# Tuning a minibinder against a retrotransposon gag domain-containing protein

The target is a retrotransposon gag domain-containing protein from *Austropuccinia psidii* MF-1.

Target sequence: MEFIRGIDMIKEDFQLPDRLVTARFNTLFTGSPHRWYMKLRQAHGHQRWTWWKTQIINKWANDARRFKVETAFESSKFNADKDKALPWFCQQKDRLTALYPDMSELMIHRKIL

Starting binder: MRLRVVSRRPLDRLVVYPIDSVEPLETRRIDDRTYEFPVPDPSRLYIVIMQYANGEDFGEGFGQFFILRPN

The two are predicted to dock like this:
């Protein structure tokens, strides 16, 4: 994750204590990450950078992957010049199954077709 | 010394810290892509944090940042 690598790099290069890294989180996080940060900060108090790294990875690595799959599904349009019908449909079905493991075959077919 | 940071993308906010301080500098928004701020001590390093407009959905709710060497 680019954010974590960036923080690790400046901590190493400039020998920053965890205090200076974590004190800037209120500015480093915006939107949904900021709301998530505030909740965890309230519940768990001051924590070291290694603890925050684990929380960020656990929360956002899966969300970023899910968003990528969602975007790919919604942006893919069947193109008869480029696509074969069955492989294209199977790829879209695989995307929906990854997003919604419990979705019925009927709903999968309705969403794609 | 005063410096300007010009972003390729619109910013909601730009914040500048001396690298060893938790107190940000005062910044002035010139337009949606441009911020100006004083550099009280050009021999220090600074961290510039950029908060892009509408960036949350692409992981950009984790602020982008760089280290500034004024000299």
């Amino acid at each position: 994750m680019e954010f974590i690598r960036g923080i690790d790099m400046i901590k190493e290069d400039f020998q920053l204590p965890d205090r200076l890294v974590t004190a800037r989180f209120n500015t480093l996080f915006t939107g949904s990450p900021h709301r998530w940060y505030m909740k965890l900060r309230q519940a768990h108090g001051h924590q070291r950078w290694t603890w925050w790294k684990t929380q960020i990875i656990n929360k956002w690595a899966n969300d970023a992957r899910r968003f990528k799959v969602e975007t790919a599904f919604e942006s893919s349009k069947f193109n008869a010049d480029k696509d074969k019908a069955l492989p294209w449909f199977c790829q879209q079905k695989d995307r929906l199954t990854a997003l919604y493991p419990d979705m019925s075959e009927l709903m999968i077919h309705r969403k794609i077709l | 010394m005063r410096l300007r940071v010009v972003s390729r993308r619109p910013l909601d906010r730009l914040v500048v810290y001396p690298i060893d301080s938790v107190e940000p500098l005062e910044t002035r928004r010139i337009d949606d892509r441009t911020y100006e701020f004083p550099v009280p001590d050009p021999s220090r390093l600074y961290i510039v944090i950029m908060q892009y407009a509408n960036g949350e959905d692409f992981g950009e709710g984790f602020g982008q940042f760089f280290i500034l060497r004024p000299n």

Every structure and outcome here is computed, and none has been confirmed by experiment.

## Mutant 1: D20A, V22A, F58Y

D20A, V22A and F58Y get a predicted call of much worse than the starting binder, our first reference. Among these binder loop residues, Val22 rests against target Ala23, Asp20 grazes target Leu20 and Arg24, and Phe58 has no stable contact. The mutant cannot be placed reliably, and those few contacts do not explain why.

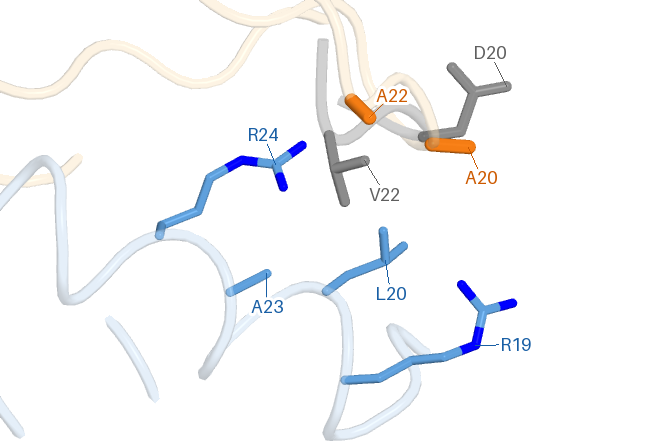
V22A and D20A near target Arg19, Leu20, Ala23 and Arg24, with old side chains gray, new ones orange and target residues blue. Throughout, dashed lines are the polar contacts of just the one model drawn; the text counts only contacts that most of the models share.

## Mutant 2: R13N, Y52F, F65L

For R13N, Y52F and F65L, the model expects binding to rise. Binder strand positions 13 and 52 make no lasting contact before or after. Strand residue Phe65 lies against target Phe3, Gly6, Ile7, Ile10 and Leu28, while leucine keeps only Ile10. Fewer contacts hardly explain a gain, and no mutation can be credited alone. All three enter the reference.

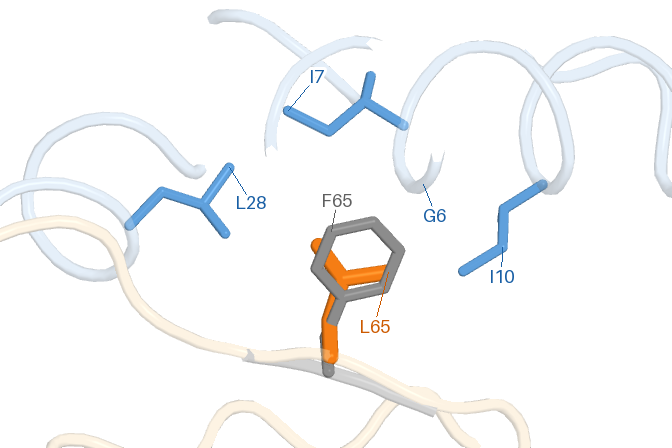
F65L beside target Gly6, Ile7, Ile10 and Leu28, with the old binder laid onto the new pose.

## Mutant 3: D20L, I49T, N54E, D57F

The strand mutation I49T, with loop mutations D20L, N54E and D57F, greatly weakens predicted binding. Binder Ile49 covers target Thr27 and Leu28. Threonine keeps both, reaches Arg24 and adds hydrogen bonds to Thr27. The new binder Leu20 meets target Leu20, while Glu54 and Phe57 find no regular partner.

However, the binder shifts, and its Pro18 loses a backbone hydrogen bond to target Arg24. New polar contacts may not repay a disturbed fit.

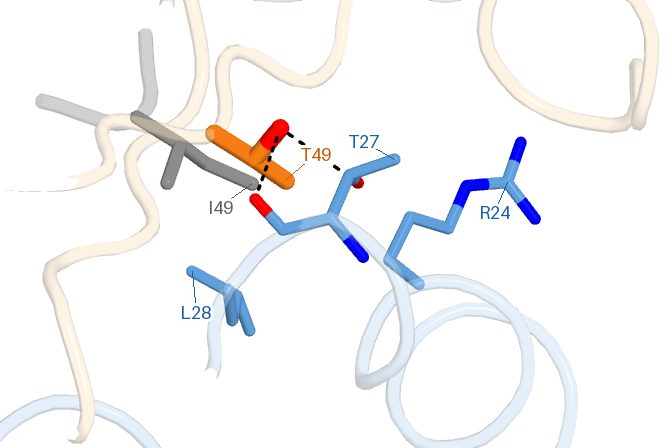
I49T with target Arg24, Thr27 and Leu28.

## Mutant 4: F58M

The F58M mutation leaves predicted affinity about the same. In the current reference, binder Phe58 touches target Tyr100 and Lys111, with a backbone hydrogen bond to Tyr100. Methionine loses these contacts, while binder Glu56 gains a hydrogen bond to the target's Ser32 backbone. The ring seems dispensable, and the reference stands.

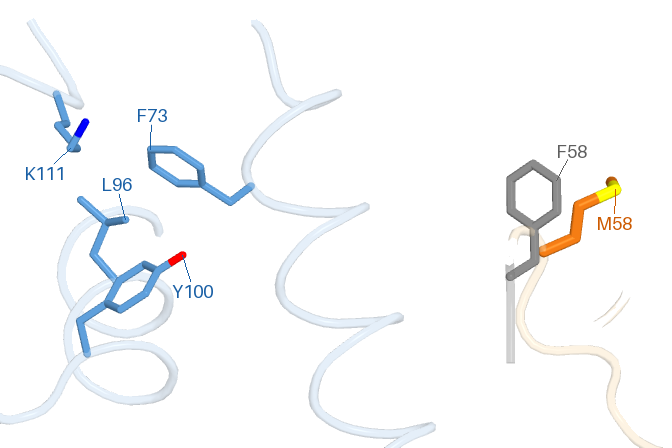
F58M with target Phe73, Leu96, Tyr100 and Lys111.

## Mutant 5: Y17I, I47Q, E56R, F58W

For Y17I, I47Q, E56R and F58W, the predicted call is much worse, with no dependable placement. On the binder's strands, Tyr17 lies against target Arg24 and hydrogen-bonds to Thr27, and Ile47 brushes Arg24. Isoleucine at 17 cannot supply that side-chain bond. The mutant also reverses the charge at 56, beside target Gly31, and enlarges the ring at 58, so the cause is unresolved.

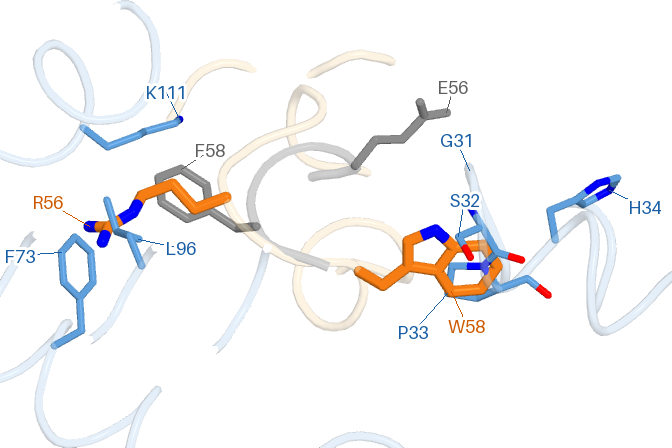
F58W and E56R laid onto the earlier pose, near target Gly31, Ser32, Pro33, Phe73 and Leu96.

## Mutant 6: Y17F, F58L, F62L

With Y17F, F58L and F62L, the model expects binding to fall sharply. Binder loop residue Phe62 nestles among target Met1, Phe3, Phe29, Pro33 and Trp60, and leucine loses Met1 and Pro33. Binder Phe17 keeps its packing but lacks the hydroxyl that bonds to target Thr27. Leu58 makes no consistent contact, and the binder shifts. A less filled pocket and a missing hydrogen bond are both plausible costs.

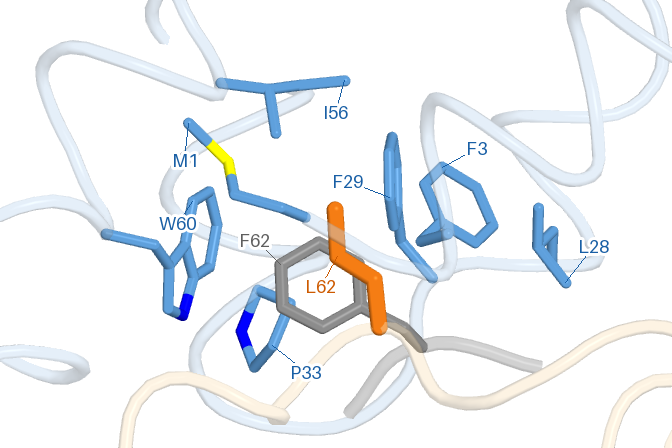
F62L among target Met1, Phe3, Phe29, Pro33 and Trp60.

## Mutant 7: Y17H, S21A, F58Y, F62W

The strand mutation Y17H, joined by S21A, F58Y and F62W in the loops, severely weakens predicted binding. No trustworthy pose emerges. Tryptophan may crowd the Phe62 pocket, and histidine may not reach target Thr27. Binder Ser21 bonds to target Arg24 through its backbone, which alanine could in principle still do.

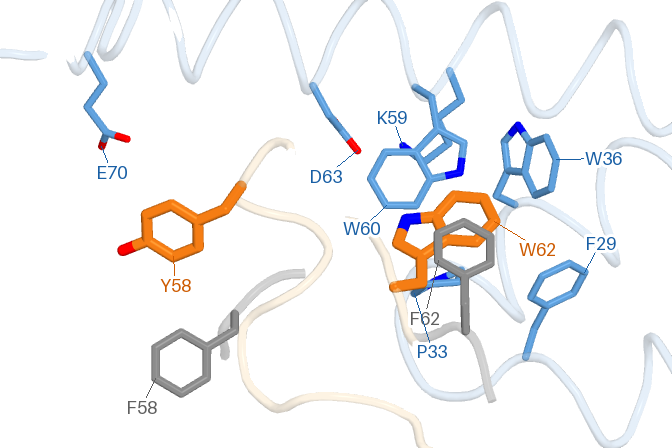
F62W and F58Y with target Phe29, Pro33, Trp36 and Trp60.

## Mutant 8: Y17K, G59Q, F62W

Together, Y17K, G59Q and F62W badly compromise predicted affinity, and the pose is again uncertain. Lysine puts a positive charge where binder Tyr17 meets target Arg24, which could be repulsive. Glutamine adds bulk at loop residue Gly59, which only skims target Arg66 and Tyr100. Because Tyr17 changes again, Trp62 cannot be judged separately.

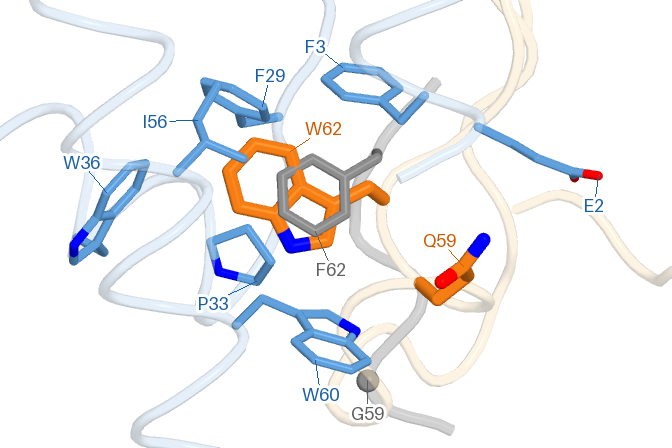
F62W and G59Q with target Phe3, Phe29, Pro33 and Trp60.

## Mutant 9: Q51N, D57W, G61Q

Q51N, D57W and G61Q draw a predicted call of much worse. Binder loop residue Gly61 pairs its backbone with that of target Thr30. Glutamine loses this pairing and touches target Trp60 instead. As the binder shifts, its Trp57 meets target Pro33, and strand position 51 moves its hydrogen bond from the target's Thr27 backbone to Leu28. Glycine may permit a loop shape that glutamine disfavors.

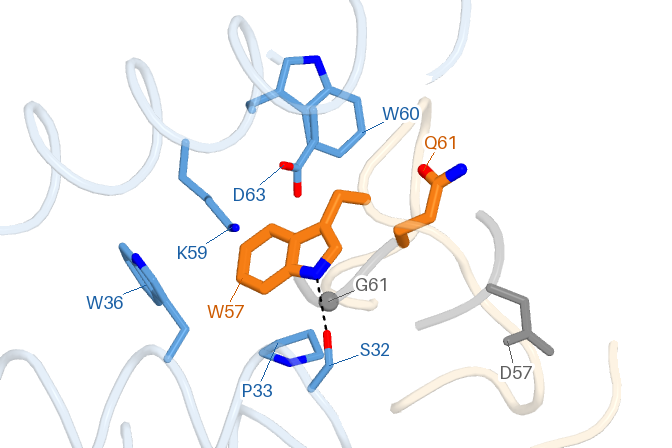
G61Q and D57W near target Pro33, Trp36 and Trp60, with the old binder laid onto the new pose.

## Mutant 10: F62R

For F62R, the model expects binding to drop steeply, and it finds no convincing pose. This single mutation exchanges the binder's aromatic ring for a charged side chain at the pocket lined by target Phe3, Phe29 and Trp60. Burying a charge there is probably costly.

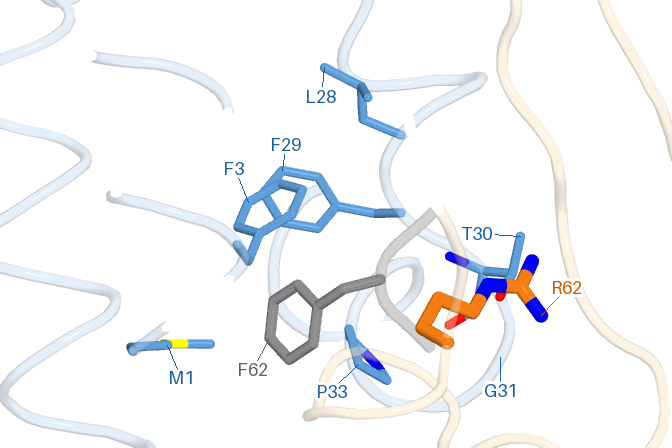
F62R laid onto the earlier pose, with target Met1, Phe3, Phe29 and Pro33.

## Mutant 11: I19A, L45I, E60D

The binder loop mutations I19A, L45I and E60D greatly weaken predicted binding, leaving no reliable pose. Ile19 and Leu45 both touch target Phe14, and Ile19 also meets target Leu16. Glu60 has no stable partner. Shrinking one hydrophobic side chain and reshaping the other may loosen this patch.

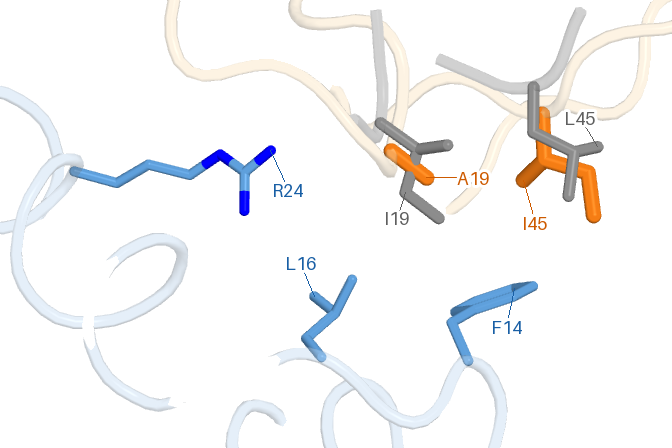
I19A and L45I with target Phe14, Leu16 and Arg24.

## Mutant 12: V22D

The V22D mutation boosts predicted affinity. Binder Val22 rests against target Ala23, whereas aspartate forms a salt bridge with target Arg24. Binder Ile49 and Leu65 also come into contact with that arginine. The charge pairing seems to outweigh the loss of Pro18's hydrogen bond to it and of Ile19's packing against target Phe14 and Leu16. Asp22 joins the reference.

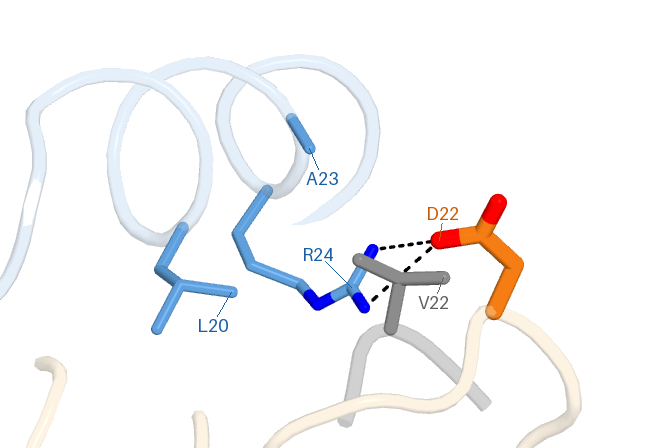
V22D with target Leu20, Ala23 and Arg24.

## Mutant 13: R9D, V15A, Q51N, Q64R

For R9D, V15A, Q51N and Q64R, the predicted call is better. On the binder's strands, Asn51 preserves glutamine's hydrogen bond to the target's Thr27 backbone and its contact with Thr30. Ala15 only grazes Thr27, which valine touched more fully. Position 64 still brushes target Leu28, and loop position 9 has no regular contact.

These contacts do not explain the gain, though they suggest Asn51 alone did not sink mutant 9. All four mutations carry forward.

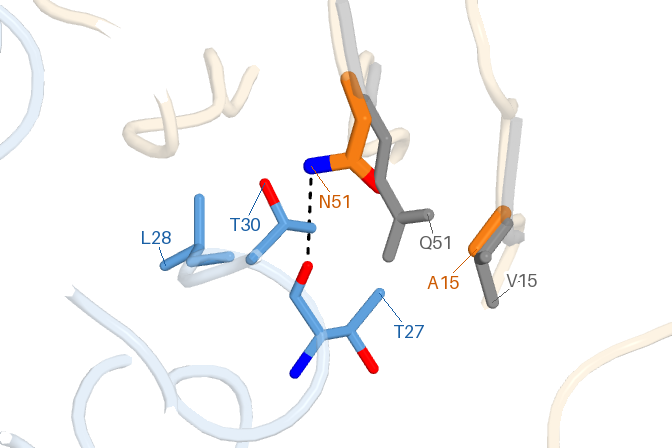
Q51N and V15A with target Thr27, Leu28 and Thr30.

## Mutant 14: F62Y

For F62Y, the model expects binding to fall. The binder's tyrosine keeps most of the pocket contacts and adds a hydrogen bond to target Trp60, but loses Met1. That bond may not cover the cost of fitting a hydroxyl into hydrophobic surroundings.

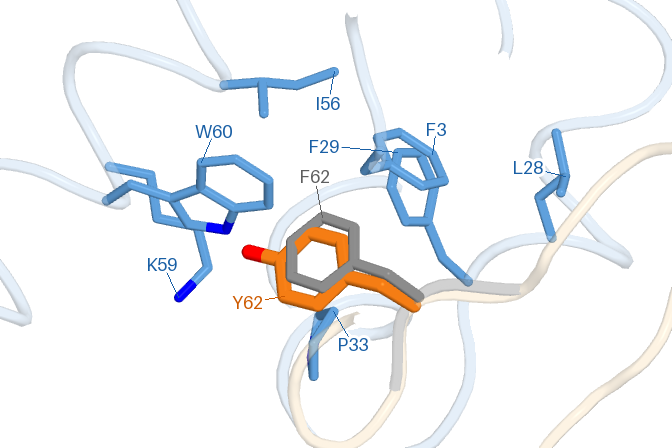
F62Y among target Phe3, Phe29, Pro33 and Trp60.

## Mutant 15: N51Q, F58I, F62V, L65I

The strand mutations N51Q and L65I, with loop mutations F58I and F62V, strongly weaken predicted binding. Binder Val62 loses target Phe29 and Pro33, and Ile65 loses target Arg24 and Leu28. Gln51 bonds to the target's Thr30 backbone instead of Thr27, and Ile58 touches target Arg66. The binder shifts and the Asp22 salt bridge breaks. An underfilled pocket is one plausible contributor.

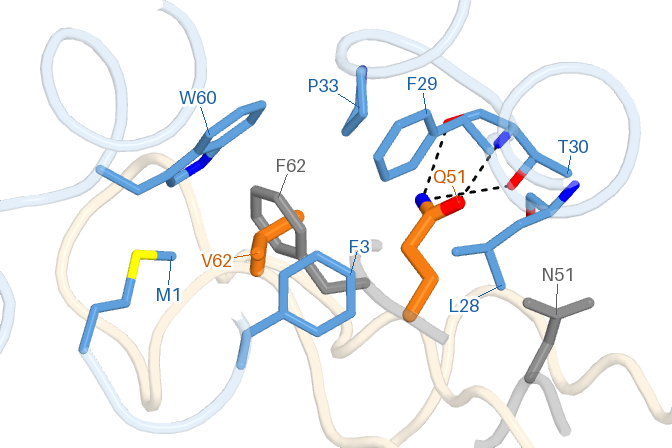
F62V and N51Q with target Phe3, Phe29, Thr30, Pro33 and Trp60.

## Mutant 16: F62S

The F62S mutation severely compromises predicted affinity. The binder's small, polar serine only skims target Leu28, Phe29, Thr30 and Pro33, giving up Met1, Phe3 and Trp60. Binder Asn51 gains a hydrogen bond to the target's Leu28 backbone, apparently too little to offset a vacated pocket.

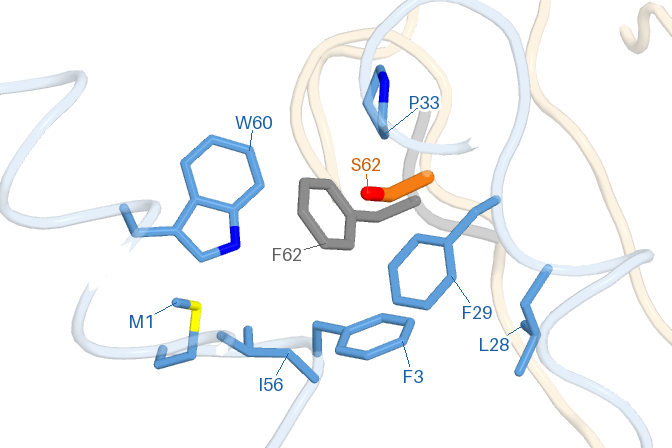
F62S with target Met1, Phe3, Phe29, Pro33 and Trp60.

## Mutant 17: F58L

F58L gets a predicted call of about the same. In this reference, neither phenylalanine nor leucine at binder position 58 holds a contact with the target, so the reference stays. This suggests that mutant 6 suffered mainly from its other mutations.

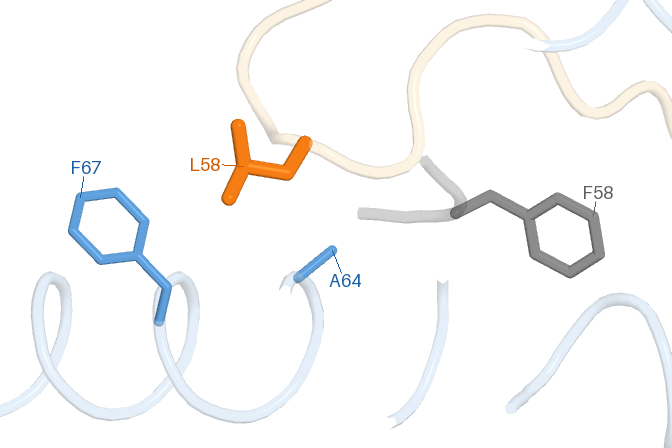
F58L near target Ala64 and Phe67, with the old binder laid onto the new pose.

## The best design

Mutant 13 is the best overall, with a confidently modelled interface and far better predicted binding than the start. It carries R9D, R13N, V15A, V22D, Q51N, Y52F, Q64R and F65L.

Final binder: MRLRVVSRDPLDNLAVYPIDSDEPLETRRIDDRTYEFPVPDPSRLYIVIMNFANGEDFGEGFGRLFILRPN

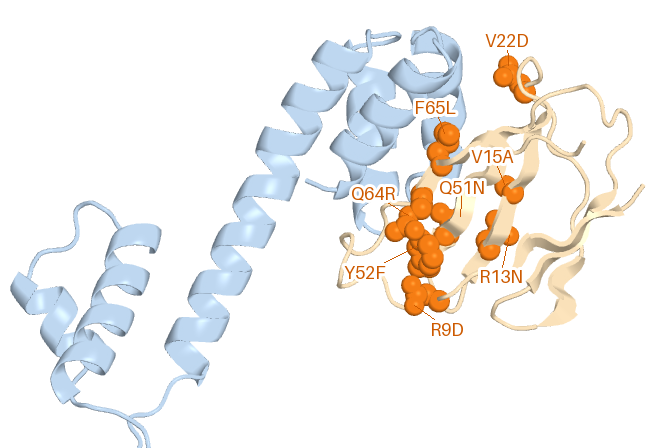
The final complex, with the target pale blue, the binder pale orange and side chains that differ from the start as orange spheres.

## What this target wants

The predictions favor phenylalanine at binder position 62, filling the pocket of target Met1, Phe3, Phe29, Pro33 and Trp60. Tyrosine is worse there, and serine and arginine are far worse. The flanking Gly61 and Gly63 pair with the target backbone at Thr30 and Leu28, so both look worth keeping.

Around target Arg24, the predictions favor a negative charge at binder position 22, supported by the backbone of Ser21. Nearby, binder Tyr17 and an amide at 51 hydrogen-bond to target Thr27, though neither position is tested alone. Hydrophobic binder residues Ile47, Ile49, Leu65 and Ile67 together cover target Ile7, Ile10, Phe14, Arg24 and Leu28. Position 58 tolerates methionine or leucine.

The predictions argue against shrinking Phe62 or making it polar, and against combinations that replace Tyr17, disrupt the Gly61 pairing or add contacts while shifting the whole binder.